A phenylalanine in a loop near the start of the target chain marked this site, with leucines, a tyrosine and several arginines spread across the neighboring surface. The target was the pyruvate dehydrogenase E1 component from Streptomycetaceae, possibly just one domain of it. All structures here were modeled, so every effect on binding is a prediction, not a measurement.

Target sequence: MSDPSPPVTSSAPAFVGRTAVVLGGMYRLRTAESPLHGPRIQLLASGAAVHDVLGAQRVLGSDWGVHADVWSVASWTDLHRDALDADRARRRGEDRIPCVTARLSGTQGPVLAVSEGKRQVLDRLGPWVEQDYATLGSDGTAWPGTCEGLPGEVRVDVGTIVVTALHRLRRLGAVDPETVVNSRVRYGWRA

Starting minibinder, 64 residues: DELDDEAVDGYIFIEKMFQKAEETGDKEPGKELKKYIEKLLEKYKDKFEPDVLEYLYTVLKELR

Predicted structure:
């Protein structure tokens, strides 16, 4: 998996990096009503996975008492590049905050990034996400002690996103262990 | 109150097409994309969150 953008476009068209970096590279597509009580989670997705996280947002709210904010990520690689640039600037003494850090500043709850593809591109952002950070992709999630089973890829769907979100909230003490057990039964998530 | 699937699909399509245009430097698809964004905004601008509106209007300015 390679990033075709930055090395090729150094003498570049007008668009390179402008929208994703200048606007923060991630956009609140649908936020949960505030000021509701109860646990909250930040759901990040790109492309087709956005529909699945929107579905998960609805289910988390209606069935599990969890409020979710949904963010659309325009480019994971641009966010990562921005974060690396921010680190370089800070080594030079500049007061520079990575866009991913700034956008998530002040949000409540853990952050779960979701891809229909492999997790690697999501995992790269971890060092710059200050909140509890988890990723979900076709190769599973970084749950404790898991290499989620092959054969076959993990199905990235509403049920899987909901179970993963509740598990992260349980790790933080925001949701009871029984809730996670119930969600696994309901959505067929039995190992 | 709920975000329509057509609006979500349109936004995702615009994200993909704009990212592709930035990567390739090809300005020709921008004219068609501009018209598409204008139509989507005409139909759904009251449904989008402020972040999304800012993104879409910024893309429009870049595409001319």
């Amino acid at each position: 998996m390679s990033d075709p953008s930055p090395p090729v476009t150094s003498s570049a068209p007008a668009f390179v990096g402008r929208t994703a970096v200048v606007l923060g590279g991630m956009y609140r597509l649908r936020t949960a009503e505030s000021p509701l009580h109860g646990p909250r989670i930040q759901l990040l997705a790109s492309g087709a996975a956005v529909h699945d996280v929107l579905g998960a947002q609805r289910v988390l709210g209606s069935d599990w008492g969890v409020h979710a904010d949904v963010w659309s990520v325009a480019s994971w690689t641009d966010l990562h590049r921005d974060a690396l640039d921010a680190d370089r600037a800070r080594r030079r003494g500049e007061d520079r905050i990575p866009c991913v850090t700034a956008r998530l500043s002040g949000t409540q709850g853990p952050v779960l990034a979701v891809s229909e593809g492999k997790r690697q591109v999501l995992d790269r952002l971890g060092p710059w996400v200050e909140q509890d950070y988890a990723t979900l992709g076709s190769d599973g999630t970084a749950w404790p002690g898991t290499c989620e089973g092959l054969p076959g890829e993990v199905r990235v769907d509403v049920g899987t996103i909901v179970v993963t979100a509740l598990h992260r909230l349980r790790r933080l003490g925001a949701v009871d262990p029984e809730t996670v057990v119930n969600s696994r039964v309901r959505y067929g998530w039995r190992a | 109150d709920e975000l329509d699937d057509e609006a979500v699909d349109g936004y995702i399509f615009i994200e993909k097409m704009f990212q592709k245009a930035e990567e390739t430097g090809d300005k020709e698809p921008g004219k068609e994309l501009k018209k598409y964004i204008e139509k989507l905004l005409e139909k759904y601008k009251d449904k989008f969150e402020p972040d999304v509106l800012e993104y879409l209007y910024t893309v429009l300015k870049e595409l001319r």

The binder's first helix set F18 against that phenylalanine, target F15, while its V8 and I12 covered the surface around target V50 and H51. Binder E49 and D51 held the target's R28 to T31 stretch, and the third helix lay over target L23 and Y27. All mutations were in the binder.

F18N with G25M ranked far lower than the start. F18 had rested on target F15 and T19, whereas G25, in a loop, had no lasting contact. The variant could not be placed reliably, so a poor match between asparagine and the aromatic patch was only one possible cause.

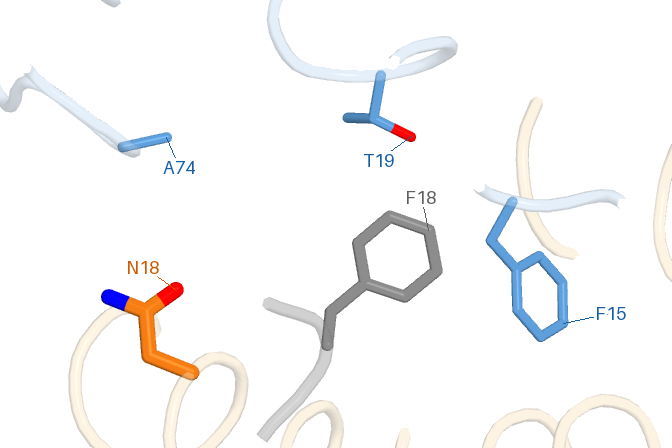
F18N overlaid on the earlier pose near target F15, T19 and A74, with the old side chain gray, the new one orange and target residues blue. These views use one predicted model apiece and draw its polar contacts as dashes; only those that persist from model to model count as bonds in the text.

D1L with E49W brought a large predicted loss. The N-terminal D1 had sat near the like charge of target E33, while E49 had reached from its loop along target R28, L29 and R30 to hydrogen-bond with T31. No dependable pose remained. Losing those bonds seemed the likelier cause, though the mutations were not separated.

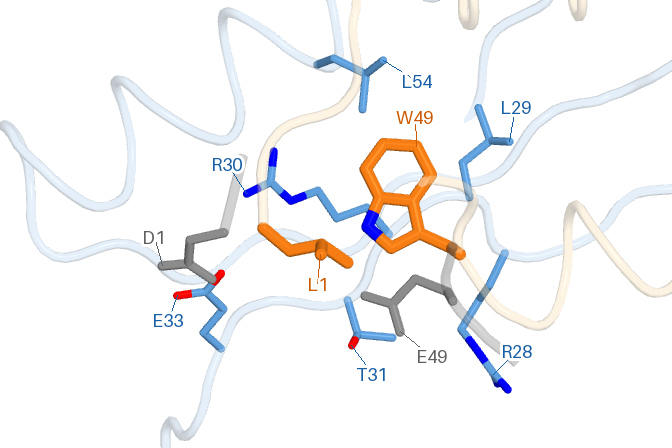
E49W and D1L with target R28 to T31, E33 and L54.

With F18V, computed binding went up. Valine kept the contact with target F15 and gave up the one with T19. A smaller hydrophobic group may have fitted more comfortably, but the contacts alone did not explain the gain. This variant became the current lead.

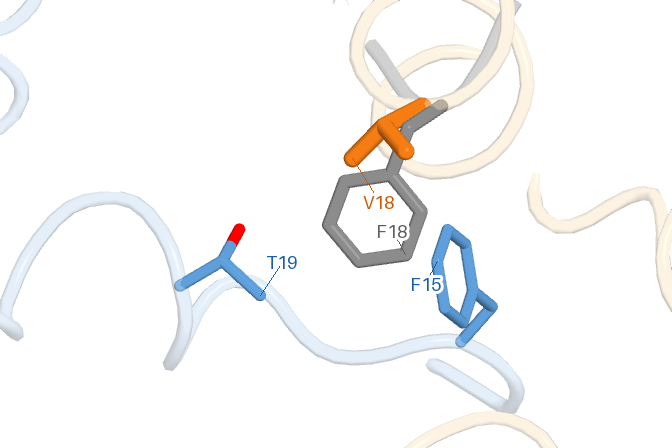
F18V beside target F15 and T19.

A21V with T58E ranked lower than the current lead. Position 21, in the first helix, touched target F15 either way. In the third helix, T58 had leaned on target T19, and glutamate found no stable partner, which suggested a charge brought near the interface without compensation.

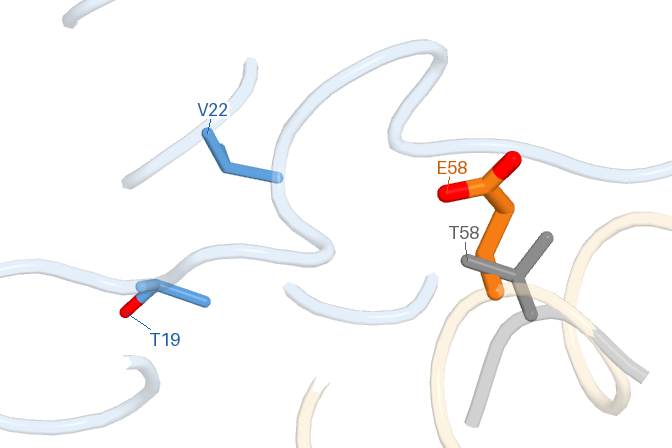
T58E near target T19 and V22.

Y11I with Y55F left predicted binding about level. In the first helix, isoleucine exchanged tyrosine's hydrogen bond to target S72 for packing against target Y27, which either ring at position 55 also met. Binder E15 gained a hydrogen bond to Y27 and binder E2 a salt bridge to target R58, while some packing elsewhere disappeared. These changes may have canceled, and neither mutation was kept.

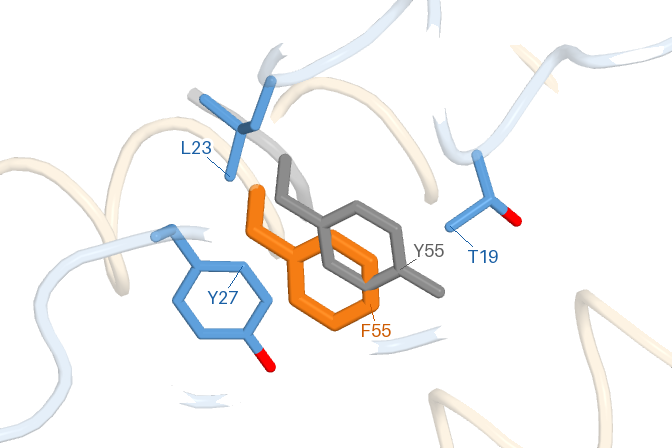
Y55F with target T19, L23 and Y27.

Predicted binding was weaker for V8A with E49S. V8 had nestled against target H51 and L54, but alanine only grazed L54. Serine bonded to the backbone of target R28 in place of glutamate's hold on T31, and the binder shifted. Either shortened side chain could have been responsible.

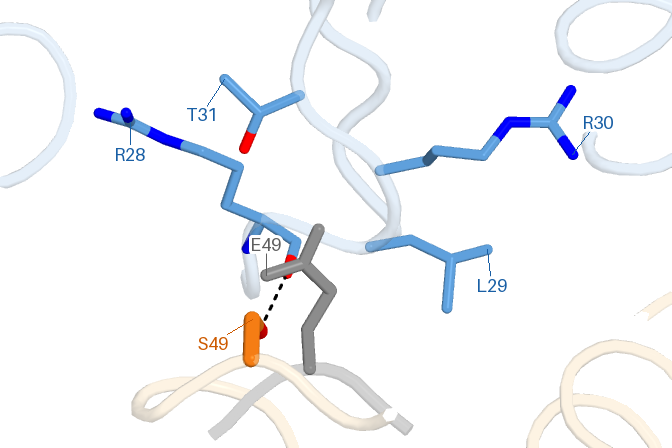
E49S alongside target R28, L29, R30 and T31.

D4T with D51G was expected to hurt. Loop residue D4 lost its salt bridge to target R30. D51, in the third helix, had paired with target R28 and R103 and bonded to the R28 backbone, whereas glycine merely brushed target Y27 in a shifted pose. Taking acids away from this arginine-rich surface plausibly explained the loss.

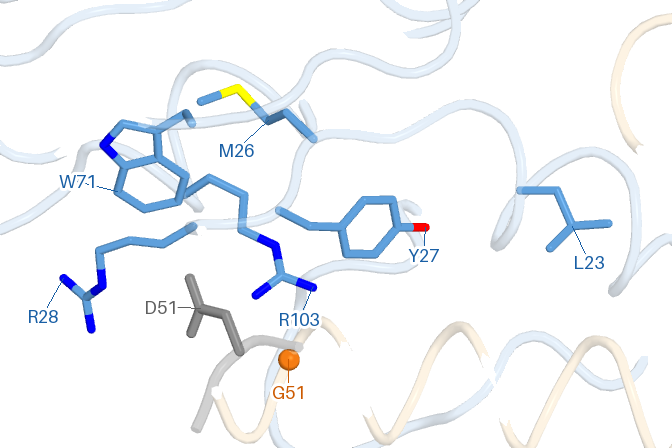
D51G among target L23, Y27, R28, W71 and R103.

Computed binding fell steeply for D51A with E62M. Alanine removed the carboxylate that had engaged the target's arginines, and methionine replaced a third-helix glutamate lying against target F15 and V16. With no trustworthy placement of the binder, the damage could not be assigned to either.

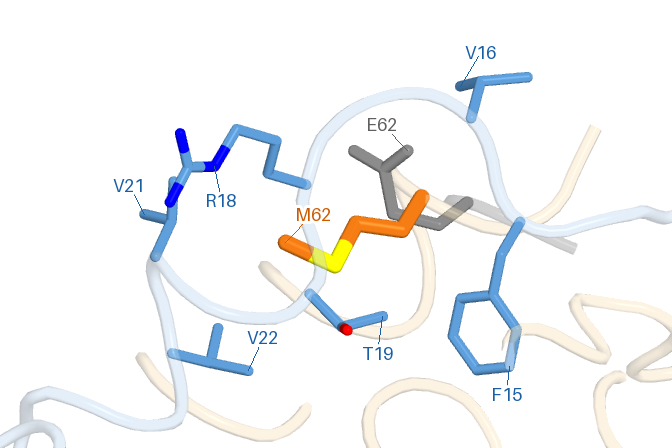
E62M near target F15, V16, T19 and V22.

D1S made no appreciable difference to the ranking. In the current lead, D1 had no persistent partner, and serine only skimmed target R30 as the pose moved. The terminal side chain seemed to matter little, and the mutation was not kept.

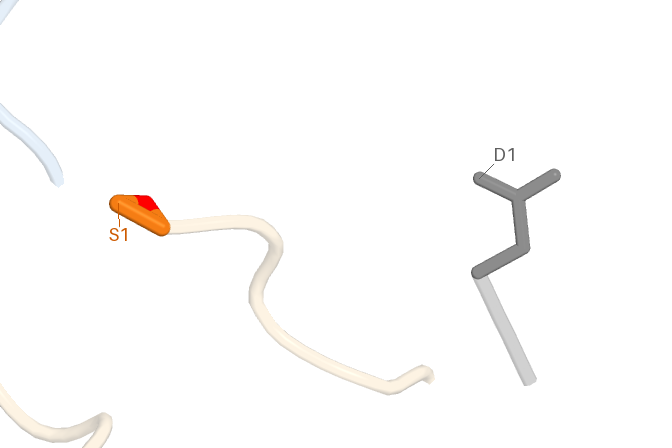
D1S, with the old binder superimposed on the new pose.

E49D produced a large predicted loss. Aspartate retained the charge and still touched target R28, but it lost the packing on L29 and R30 and the hydrogen bonds to T31, and the binder moved. Since the side chain was only a methylene shorter, reach appeared essential here, consistent with the earlier serine variant. The tryptophan variant suggested that bulk was no substitute.

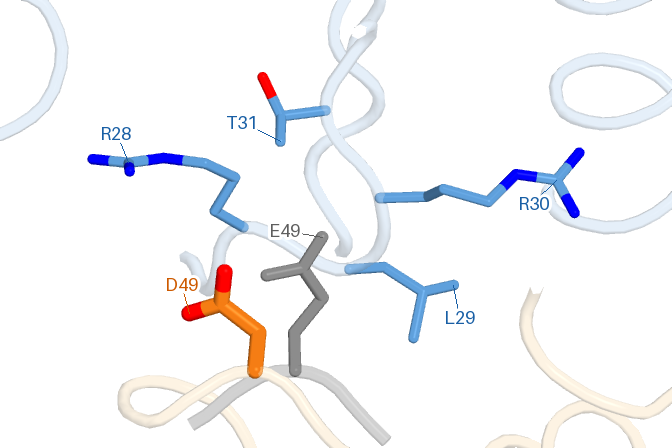
E49D beside target R28, L29, R30 and T31.

D5K with E22K ranked higher. Both lay in the first helix, where position 5 only grazed target H51 before and after. E22 had contacted target F15 through G17 and hydrogen-bonded to T19. Lysine kept F15, bonded to the backbone of target A20 and formed a salt bridge with target D78, an acid that had been close to E22 in the starting model. The binder shifted, bringing its V18 and Y55 onto target L23 and taking its Y11 off target S72. The new charge pairing was the likeliest explanation, although E22K was never tested alone. Both mutations joined F18V in the current lead.

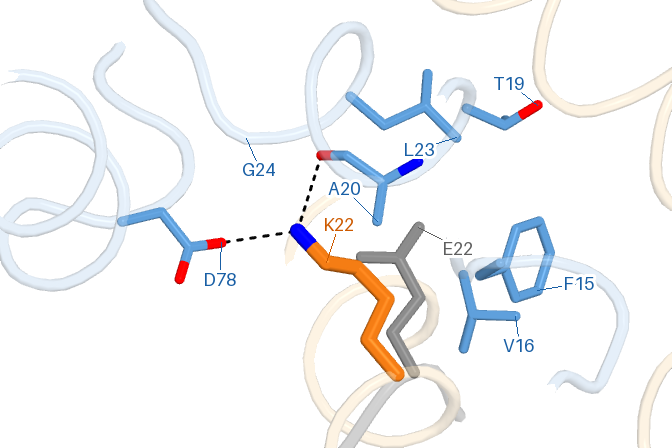
E22K with target F15, T19, A20, L23 and D78.

Y55F alone weakened predicted binding. The ring stayed on target Y27 but left L23, and binder K22 lost its hold on target A20. The hydroxyl had no identified hydrogen bond, so it may have helped indirectly to seat the helix. The earlier neutral result had come with Y11I and before the lysines, either of which could have altered the cost.

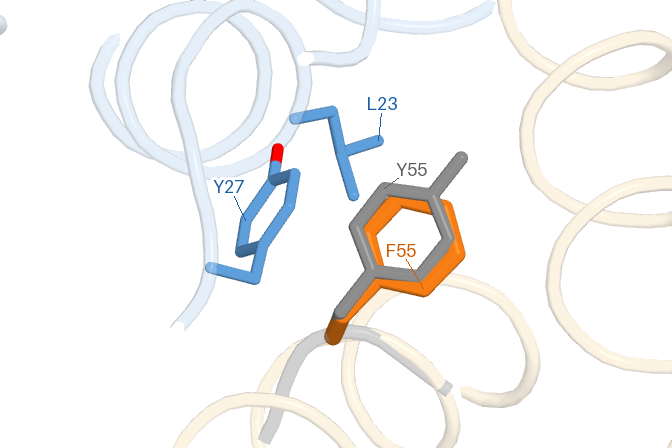
Y55F beside target L23 and Y27.

For A7E with E62A, computed binding went down. Position 7 in the first helix, previously without a steady partner, gained a salt bridge to target R30, but binder D1 lost its backbone bond to that arginine and binder L3 left target L29. Alanine at 62 kept target F15 while losing the packing and hydrogen bond to T19. The new salt bridge may have come at the expense of the binder's N-terminal contacts.

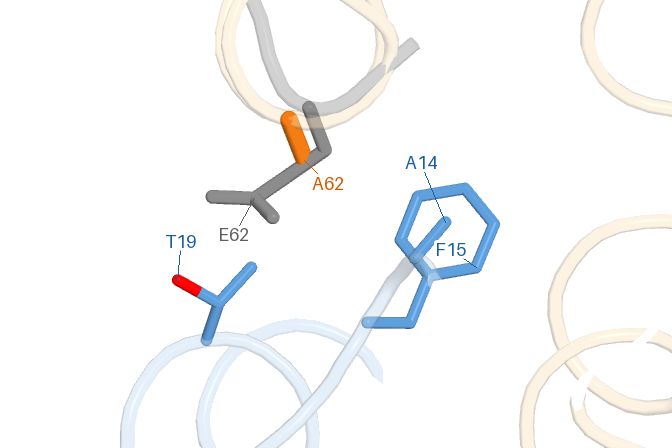
E62A near target A14, F15 and T19.

I12K ranked far lower. Lysine still lay against target G47 and V50, as isoleucine had, and added a hydrogen bond to target S72. However, the pose shifted, pulling binder V18 off target F15 and L23 and binder A21 off F15. This spot probably suited a compact hydrophobic group better than a long, charged one.

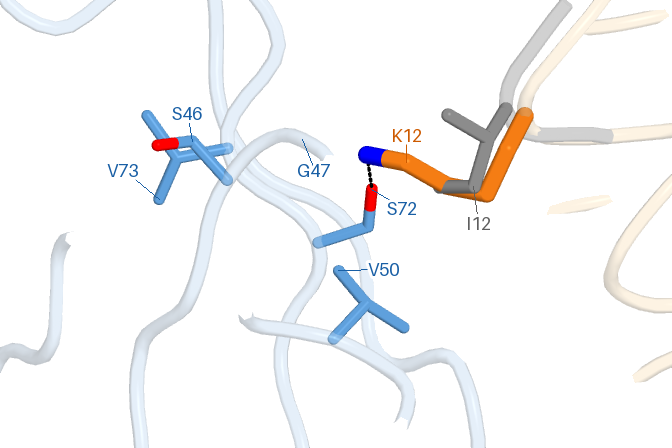
I12K among target S46, G47, V50, S72 and V73.

Q19M with Y55F gave a predicted loss. Glutamine, in the first helix, had touched target A74 and hydrogen-bonded to D78; methionine traded that bond for packing across target G24, A74 and S75. Here F55 retained both target L23 and Y27. Because Y55F had ranked lower alone, methionine evidently offered no rescue, but its own effect remained unclear.

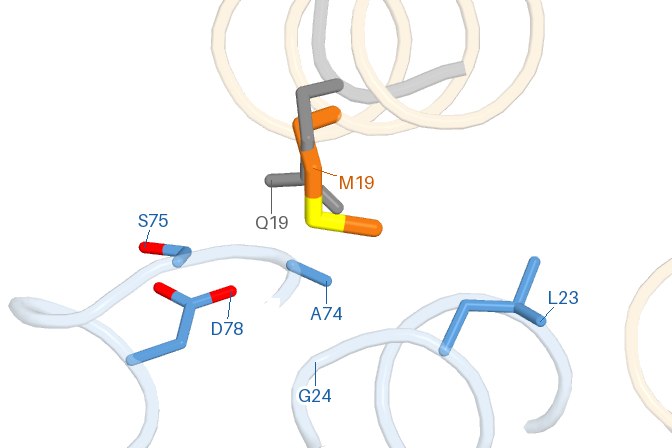
Q19M with target G24, A74, S75 and D78.

E62A by itself left computed binding essentially unchanged. Alanine again held target F15 and released T19, so that hydrogen bond looked dispensable. This pointed to A7E as the liability in the earlier pair, at least in that combination. The current lead kept E62.

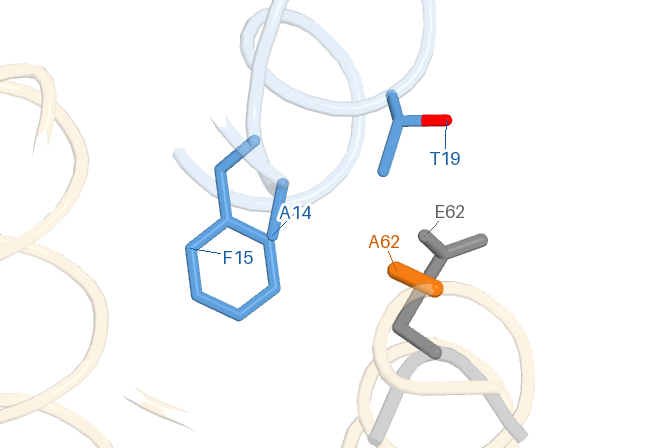
E62A alongside target A14, F15 and T19.

Predicted binding was much weaker for Y55F with T58E. F55 kept target L23 and Y27 and added V22, while position 58 slid from L23 to V22. As the binder moved, its A21 left target F15, its V59 left target L23, and its K22 lost the bond to target A20. The loss exceeded that of Y55F alone, suggesting that glutamate was poorly suited to this largely hydrophobic face.

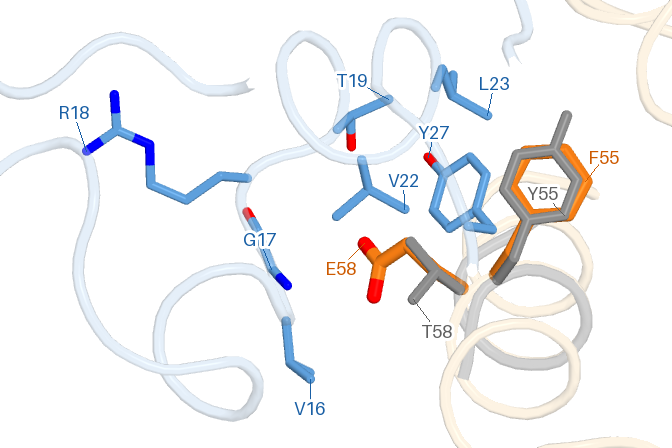
Y55F and T58E near target T19, V22, L23 and Y27.

The best design overall carried D5K, F18V and E22K. It ranked far higher than the start, and its interface was modeled with confidence.

Final sequence: DELDKEAVDGYIFIEKMVQKAKETGDKEPGKELKKYIEKLLEKYKDKFEPDVLEYLYTVLKELR

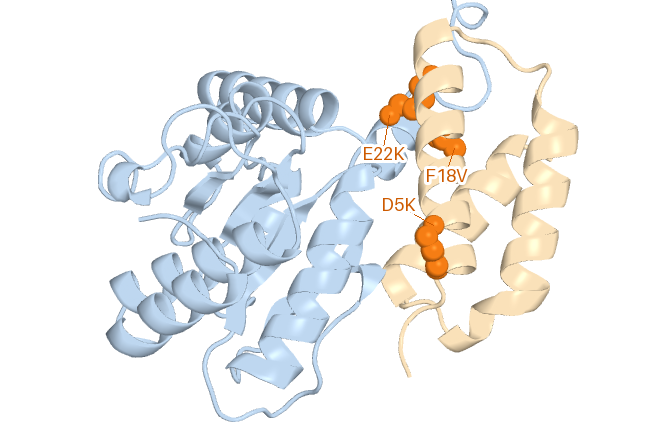
The whole final complex, with the target pale blue, the binder pale orange and the side chains that differ from the start as orange spheres.

The predictions favored a binder with hydrophobic packing flanked by well-placed charges. In the first helix, that meant compact nonpolar side chains: V8 against target H51 and L54, I12 against target G47 and V50, and valine in preference to phenylalanine at 18, against target F15 and L23. In the third helix, tyrosine at 55 and a small, uncharged threonine at 58 covered the surface around target L23. The favored charges were a full-length glutamate at 49 reaching target T31 and, on the evidence of paired mutations, an aspartate at 51 facing target R28 and R103 and a lysine at 22 facing target D78.

Binder positions 1 and 62 tolerated smaller side chains. The predictions argued against shortening E49, stripping the acid from 51, removing the Y55 hydroxyl in the final design, or putting lysine at 12 or glutamate at 58 and probably at 7. An added hydrogen bond or salt bridge was not enough to improve predicted binding when the surrounding packing came apart.